# Fitting a minibinder to an Agenet domain

A tyrosine lies on a strand of our target, an Agenet domain-containing protein from flowering plants (Mesangiospermae). Its ring offers a surface to pack against, its hydroxyl can form hydrogen bonds, and it shares the site with valines and charged side chains. Facing it is a helical minibinder of 71 residues.

Target sequence: MGGLDFFTKGMEVEVCSDDVGFRGAWFTATVLRSNLKQKKICVEYKTLVASEKDTRPLREFVNMANLRPIPPREIKRSFESSDEVDAYHNDGWWEGVVVKVLDSSRYSVYFRSGKEQIEFEESQLRIHREWVNGFWVPPMKEEEETVEKVEKKEELPQSQQQQQEKKMMKKKQVIGNFS

Starting binder: MTKDEQVKSIANDFFDNLFDHRRAKRYGNTAEAEASQAQMDALRAEAREFADDPDLSPQAKTDVELVLDAQ

Predicted structure:
Amino acid sequence: MGGLDFFTKGMEVEVCSDDVGFRGAWFTATVLRSNLKQKKICVEYKTLVASEKDTRPLREFVNMANLRPIPPREIKRSFESSDEVDAYHNDGWWEGVVVKVLDSSRYSVYFRSGKEQIEFEESQLRIHREWVNGFWVPPMKEEEETVEKVEKKEELPQSQQQQQEKKMMKKKQVIGNFS
Amino acid sequence: MTKDEQVKSIANDFFDNLFDHRRAKRYGNTAEAEASQAQMDALRAEAREFADDPDLSPQAKTDVELVLDAQ
């Protein structure tokens, strides 16, 4: 159930942005309240702030399409070349692909948004998952159900490809670290 | 374009197609998986022409190796 009543006050969520500098990233936030008439949810970000001088957490109304629950945490994980991952960087989880296993705990990850490769420790990575019609894709590893029943609906990647340069002062800029 | 720039472009295009390929496989989009695989194969062949080029920077040599060793 992915309706407005699914995201209740106090729930931890992840929020994506259509802004050019933040495409492909999910930022942790807490639900403050919903506006049922506008189908928006007010969130407070865990780490994003209004500016470096104002350390109060950023709050904003976001469309429900840009929210998802916190992905399930895998207890045991290792990654291989070509694996899709999210890497924790600049206060958010950024989609990348593993391009090299450097050793048992370190990986080189390519990011399409910056067209660059950055090394990460295993602890900074997680399996890349998408929230589609109330289900994780891929599902939890104990559940080998495919997405053929919920297919074709893509929540994130398609909506982010129509981006233009926009207000980046509202959130941390990542261009310097990825270029 | 310099050789380093050509290699960087090949590698970026290869990895962008790797993204598309993994997503196509995840959602069962066979035509897209085949198209992205074909592009990866072509880009790997282009990268192979640089495999022993002494004029490449260390980073460009690394990029060639990553493309050739993918999978």

All structures and binding outcomes here are computed predictions, with no experiment behind them.

The tyrosine is the target's Y110. The binder's first helix runs across it and the target's V97 and V99, reaching toward E84 and E130, while the third helix meets the target's V99, K100 and Q117. Each variant makes one mutation in the baseline, the best binder so far.

## 1. F15M

The binder's F15, in helix 1, rests against the target's V99 and Y110. True or false: would F15M boost predicted affinity?

Result: False; predicted affinity drops sharply, and F15 stays. The variant cannot be placed on the target with confidence. A flexible methionine is probably a poor substitute for a broad, rigid ring on this patch.

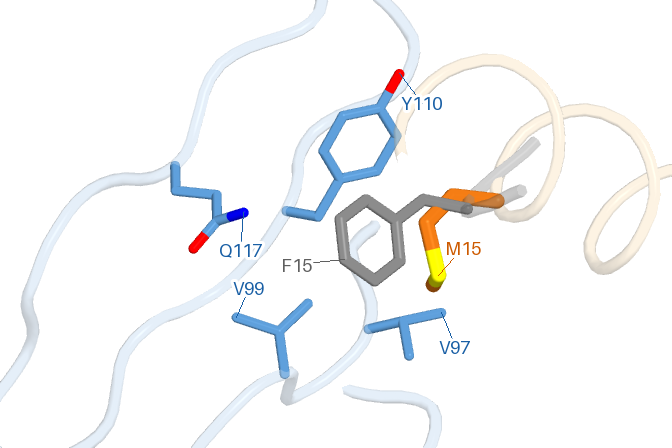
F15M is shown with the old side chain in gray, the new one in orange, and target residues V97, V99, Y110 and Q117 in blue. These views use one predicted model apiece and draw its polar contacts as dashes; the text counts only contacts that most of the models share.

## 2. R26A

Farther along helix 1, R26 forms salt bridges with the target's E84 and E130 and leans on V137. What would you expect R26A to do to binding?

Result: Weaken it greatly, the prediction says, so R26 stays. Alanine only grazes the target's E130, V132 and V137. The binder shifts, gaining contact with Y110 and V97 but losing some with S82 and K100. Removing the positive charge from this acidic patch is the likely cost.

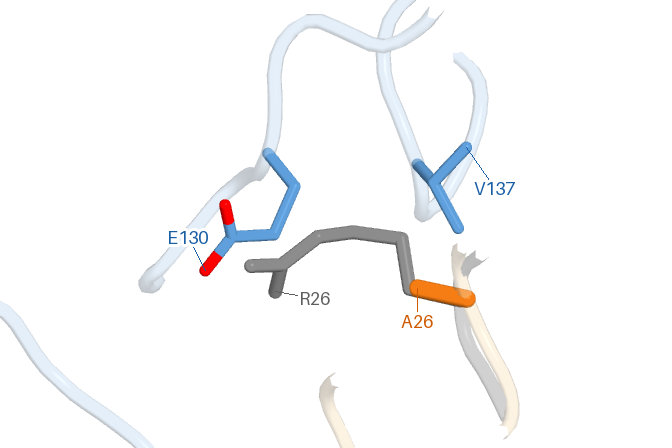
R26A is shown near target E130 and V137, with the old binder overlaid on the new pose.

## 3. N12G

N12, in helix 1, only brushes the target's Y110 and K115. True or false: would N12G cost some binding?

Result: False; predicted binding is retained, and the baseline stands. The pose shifts, and G12 makes a backbone hydrogen bond to Y110. The binder's D16 loses contacts with target Y110, R112 and K115, while its D13 pairs with K115 and its F15 reaches V97. These trades may roughly cancel.

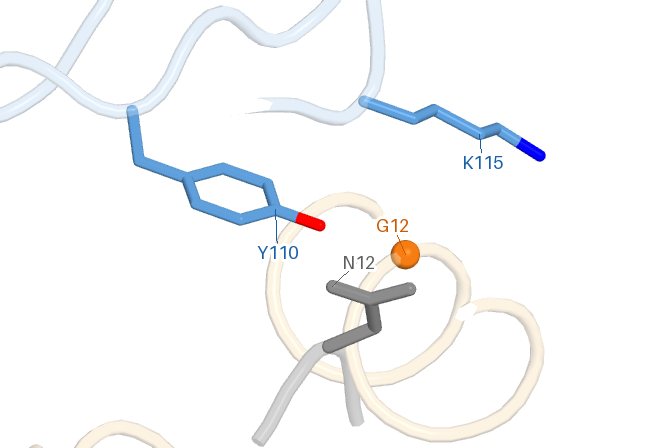
N12G is shown beside target Y110 and K115.

## 4. L66M

In helix 3, L66 lies against the target's V99 and K100. Is L66M worth pursuing?

Result: Yes, it is predicted to bind better and becomes the baseline. Methionine keeps those contacts and adds the target's Q117, while the binder's Q71 gains a backbone hydrogen bond to target S82. The longer side chain may suit this edge of the site, at least in this design.

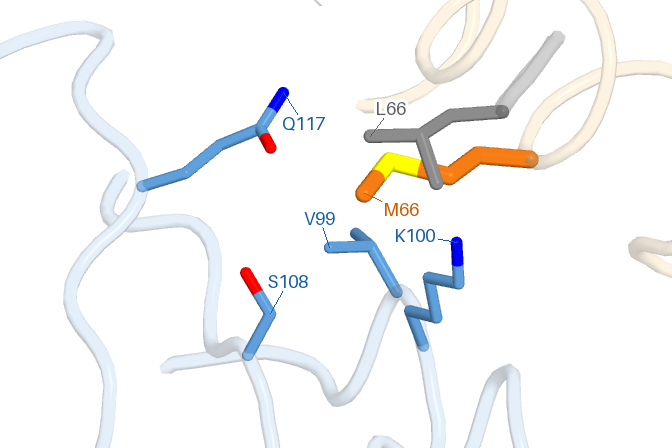
L66M is shown with target V99, K100, S108 and Q117.

## 5. Q59N

Q59, also in helix 3, makes glancing contact with the target's Q117. Does Q59N enhance affinity over the baseline?

Result: No, predicted affinity is diminished, and Q59 stays. The shorter asparagine has no lasting contact with the target. So faint a lost contact does not readily explain the drop.

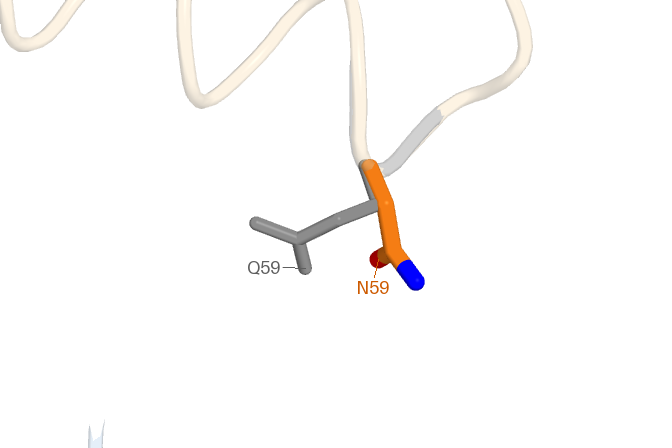
Q59N is shown with the old binder overlaid on the new pose and no target residue near enough to draw.

## 6. F19G

F19, in helix 1, spreads over the target's E95, G96, V97, Y110 and R112. True or false: would F19G raise affinity?

Result: False; computed affinity stays level, and the baseline is unchanged. Glycine makes no steady contact, and the binder's L18 and M66 lose packing too, although F15 picks up target V97. The contacts alone would suggest a loss, so the ring may contribute less than its footprint implies.

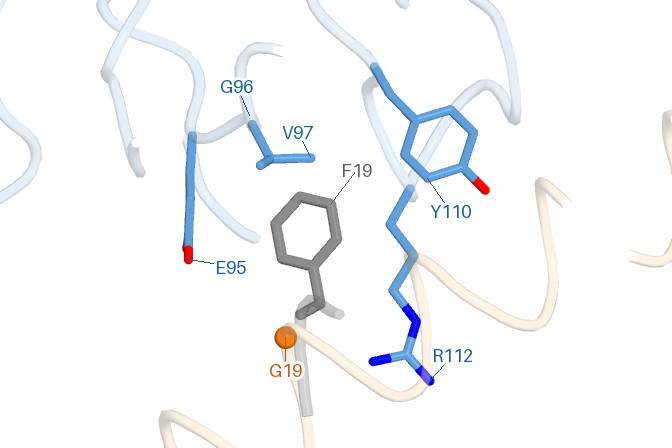
F19G is shown with target E95, G96, V97, Y110 and R112.

## 7. M66T

The binder's M66 touches the target's V99, K100 and Q117. True or false: would M66T give up some binding?

Result: True, binding is predicted to weaken, so M66 remains. Threonine reaches only V99, and the binder's Q71 loses its hydrogen bond to target S82, though D16 gains packing against Y110. A short, polar side chain probably cannot cover enough of this surface.

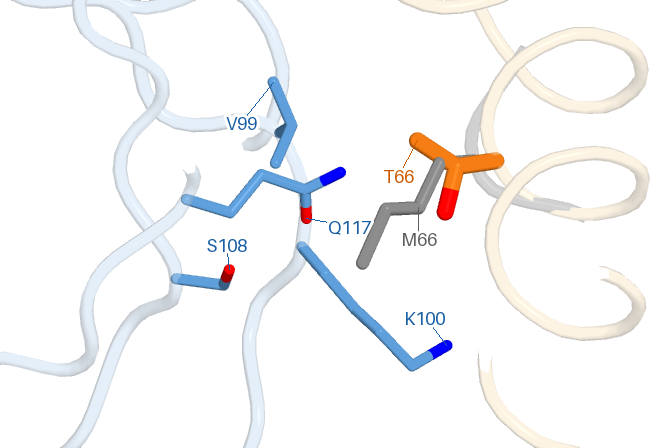
M66T is shown with target V99, K100, S108 and Q117.

## 8. F19L

The baseline still has F19 over the target's E95, G96, V97, Y110 and R112. Is F19L worth pursuing for binding?

Result: Yes, modelled binding improves, and F19L joins L66M in the baseline. Leucine covers just E95, G96 and V97, but the binder's F15 now meets target V97 and its D16 settles against Y110. A smaller hydrophobic residue may keep useful packing while letting its neighbours fit more closely.

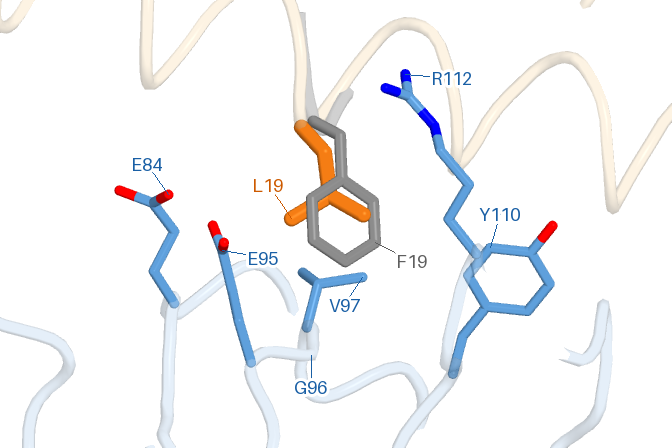
F19L is shown with target E84, E95, G96, V97, Y110 and R112.

## 9. Y27T

Y27, late in helix 1, hydrogen-bonds to the target's E130 and lies against both E130 and V132. Does Y27T show enhanced affinity?

Result: No, computed affinity is lower, and Y27 is kept. Threonine has no stable contact with the target, and the binder's L18 loses touch with V97. Threonine has a hydroxyl too, but apparently lacks the reach to bring it to E130.

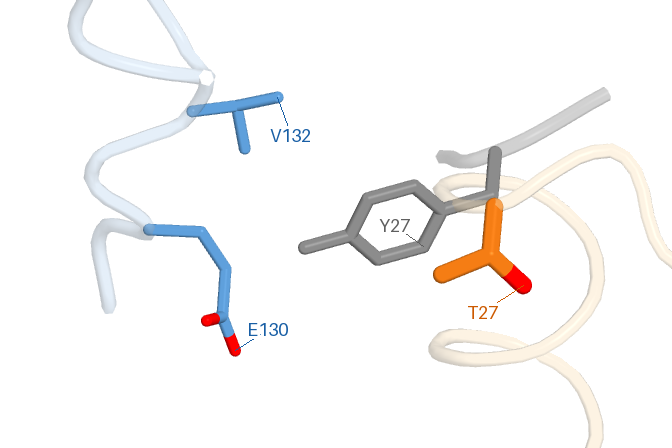
Y27T is shown beside target E130 and V132.

## 10. Q59V

Back in helix 3, Q59 still skims the target's Q117. What, if anything, should Q59V do to binding?

Result: Probably nothing; the prediction is about the same, and Q59 stays. Valine, like asparagine, makes no steady target contact. Since only asparagine does harm, losing Q117 is unlikely to be what matters here.

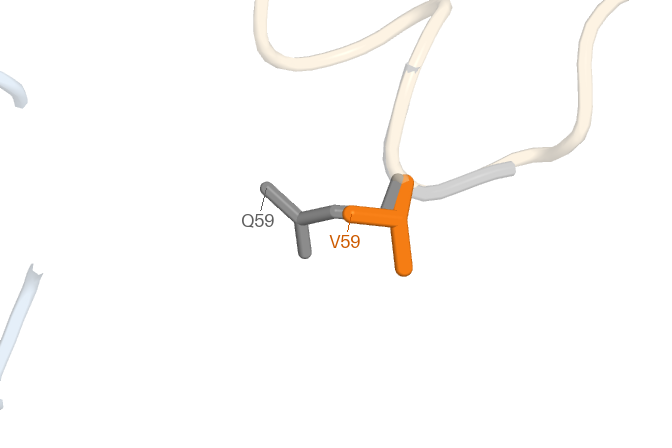
Q59V is shown with the old binder overlaid on the new pose and no target residue in drawing range.

## 11. L18D

L18, in helix 1, sits against the target's S82 and V97. True or false: would L18D cost binding?

Result: True, and the predicted loss is large, so L18 stays. No reliable bound arrangement emerges. Aspartate would likely have to shed water to put its charge beside the nonpolar V97, an expensive exchange.

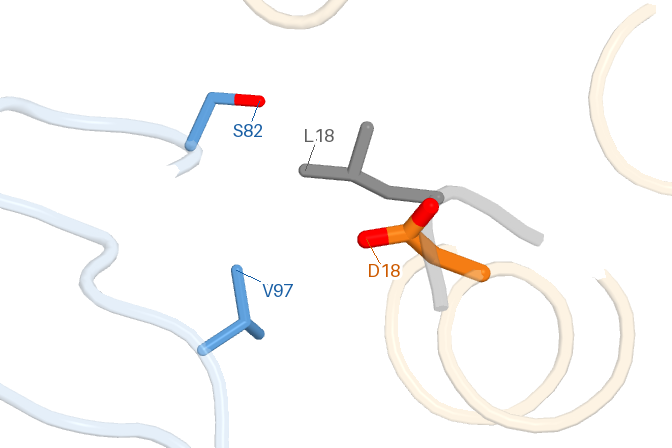
L18D is shown with target S82 and V97.

## 12. A42K

A42 lies in helix 2 and has no regular contact with the target. Is A42K worth pursuing?

Result: Yes, it is predicted to bind better and is carried forward with F19L and L66M. Lysine makes no steady target contact either, so the contacts do not explain the gain. An effect on the binder's own fold or overall charge is possible.

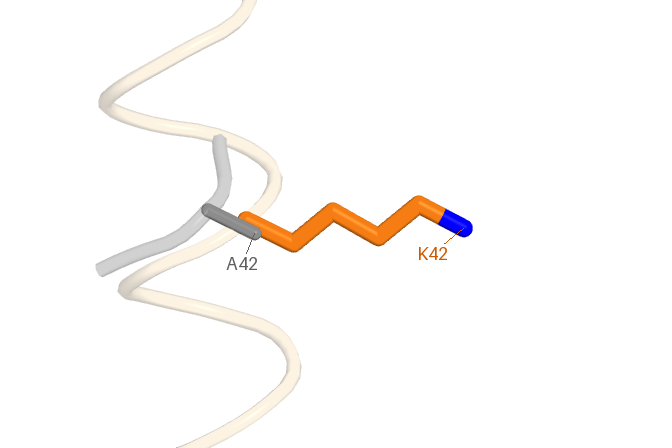
A42K is shown with no target residue close enough to draw.

## 13. M66L

M66 still meets the target's V99, K100 and Q117, and M66L restores the starting residue. Does it enhance affinity over the baseline?

Result: No, predicted affinity is comparable, and M66 is kept. Leucine holds V99 and K100 but misses Q117. The pose shifts, with the binder's L19 gaining target Y110 and its F15 losing V97. Methionine's earlier advantage seems to depend on the rest of the binder.

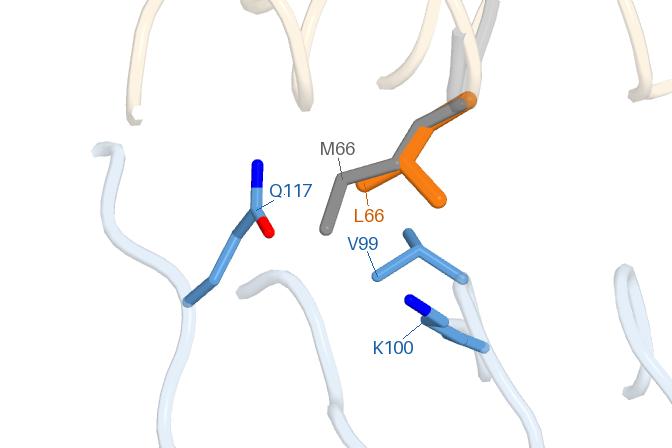
M66L is shown with target V99, K100 and Q117.

## 14. R22N

R22, in helix 1, hydrogen-bonds to the backbone of the target's S82 and rests on E84. True or false: would R22N boost affinity?

Result: False; modelled affinity stays level, and R22 remains. Asparagine makes the same contacts, which suggests that hydrogen bonding matters more here than charge. Elsewhere, the binder's L19 gains target G96 and Y110, its Y27 gains V137, and its F15 loses V97.

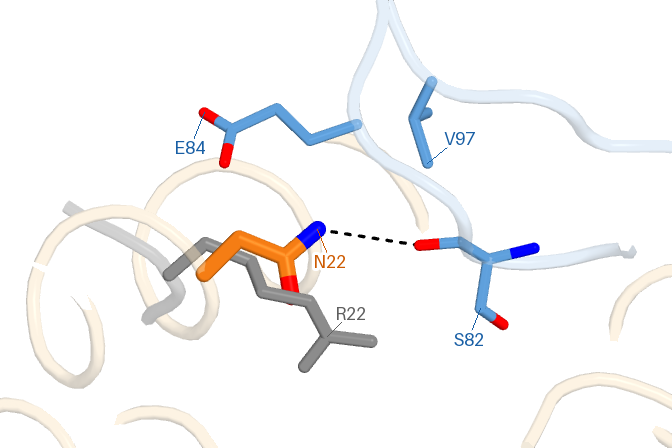
R22N is shown with target S82, E84 and V97.

## 15. L19R

In the current baseline, L19 nestles against the target's E95, V97 and R112. What would you expect from L19R?

Result: Weaker binding is predicted, so L19 stays. Arginine forms a salt bridge with E95 but comes close to the target's positive R112, and the pose shifts. Repulsion and lost hydrophobic packing probably outweigh the new charge pair.

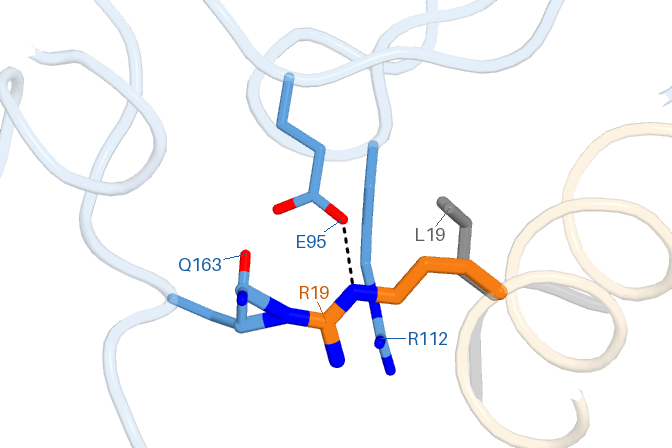
L19R is shown with target E95, R112 and Q163, with the old binder overlaid on the new pose.

## What this target wants from a binder

The best design carries F19L, A42K and L66M. It is predicted to bind far better than the start, with a confidently modelled interface.

Final binder: MTKDEQVKSIANDFFDNLLDHRRAKRYGNTAEAEASQAQMDKLRAEAREFADDPDLSPQAKTDVEMVLDAQ

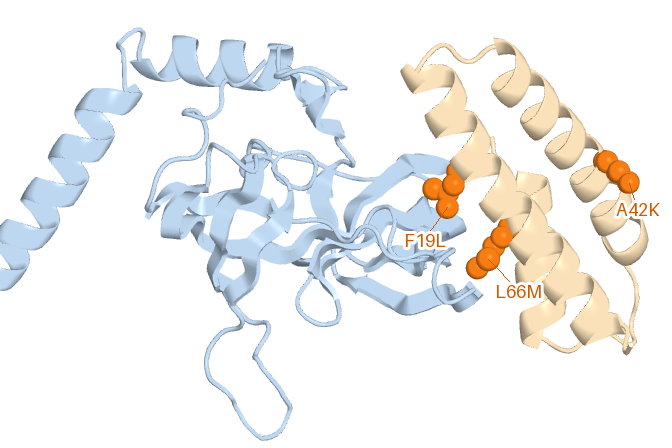
The final complex is shown with the target in pale blue, the binder in pale orange, and the side chains changed by F19L, A42K and L66M as orange spheres.

The predictions favor a hydrophobic face on helix 1: an aromatic F15 against the target's V97, V99 and Y110, with a nonpolar L18 beside it. At position 19, leucine does better than the bulkier phenylalanine, which itself does no better than glycine.

They also favor long side chains at the target's acidic patch, with a positive R26 bridging E84 and E130, and Y27 extending a hydroxyl to E130. The binder's D16 and D20 pair with the target's basic residues, and its R23 with E130, though no variant tests them directly.

Position 66 suits a sizeable hydrophobic residue, with methionine and leucine comparable in the final background. Position 22 accepts arginine or asparagine as a hydrogen-bond donor. Lysine is favored at 42, and glutamine or valine over asparagine at 59, for reasons the contacts leave open.

The predictions argue most strongly against methionine at 15, a negative charge at 18 and trimming 26 to alanine. They also disfavor a short threonine at 27 or 66, and a positive charge at 19 beside the target's R112.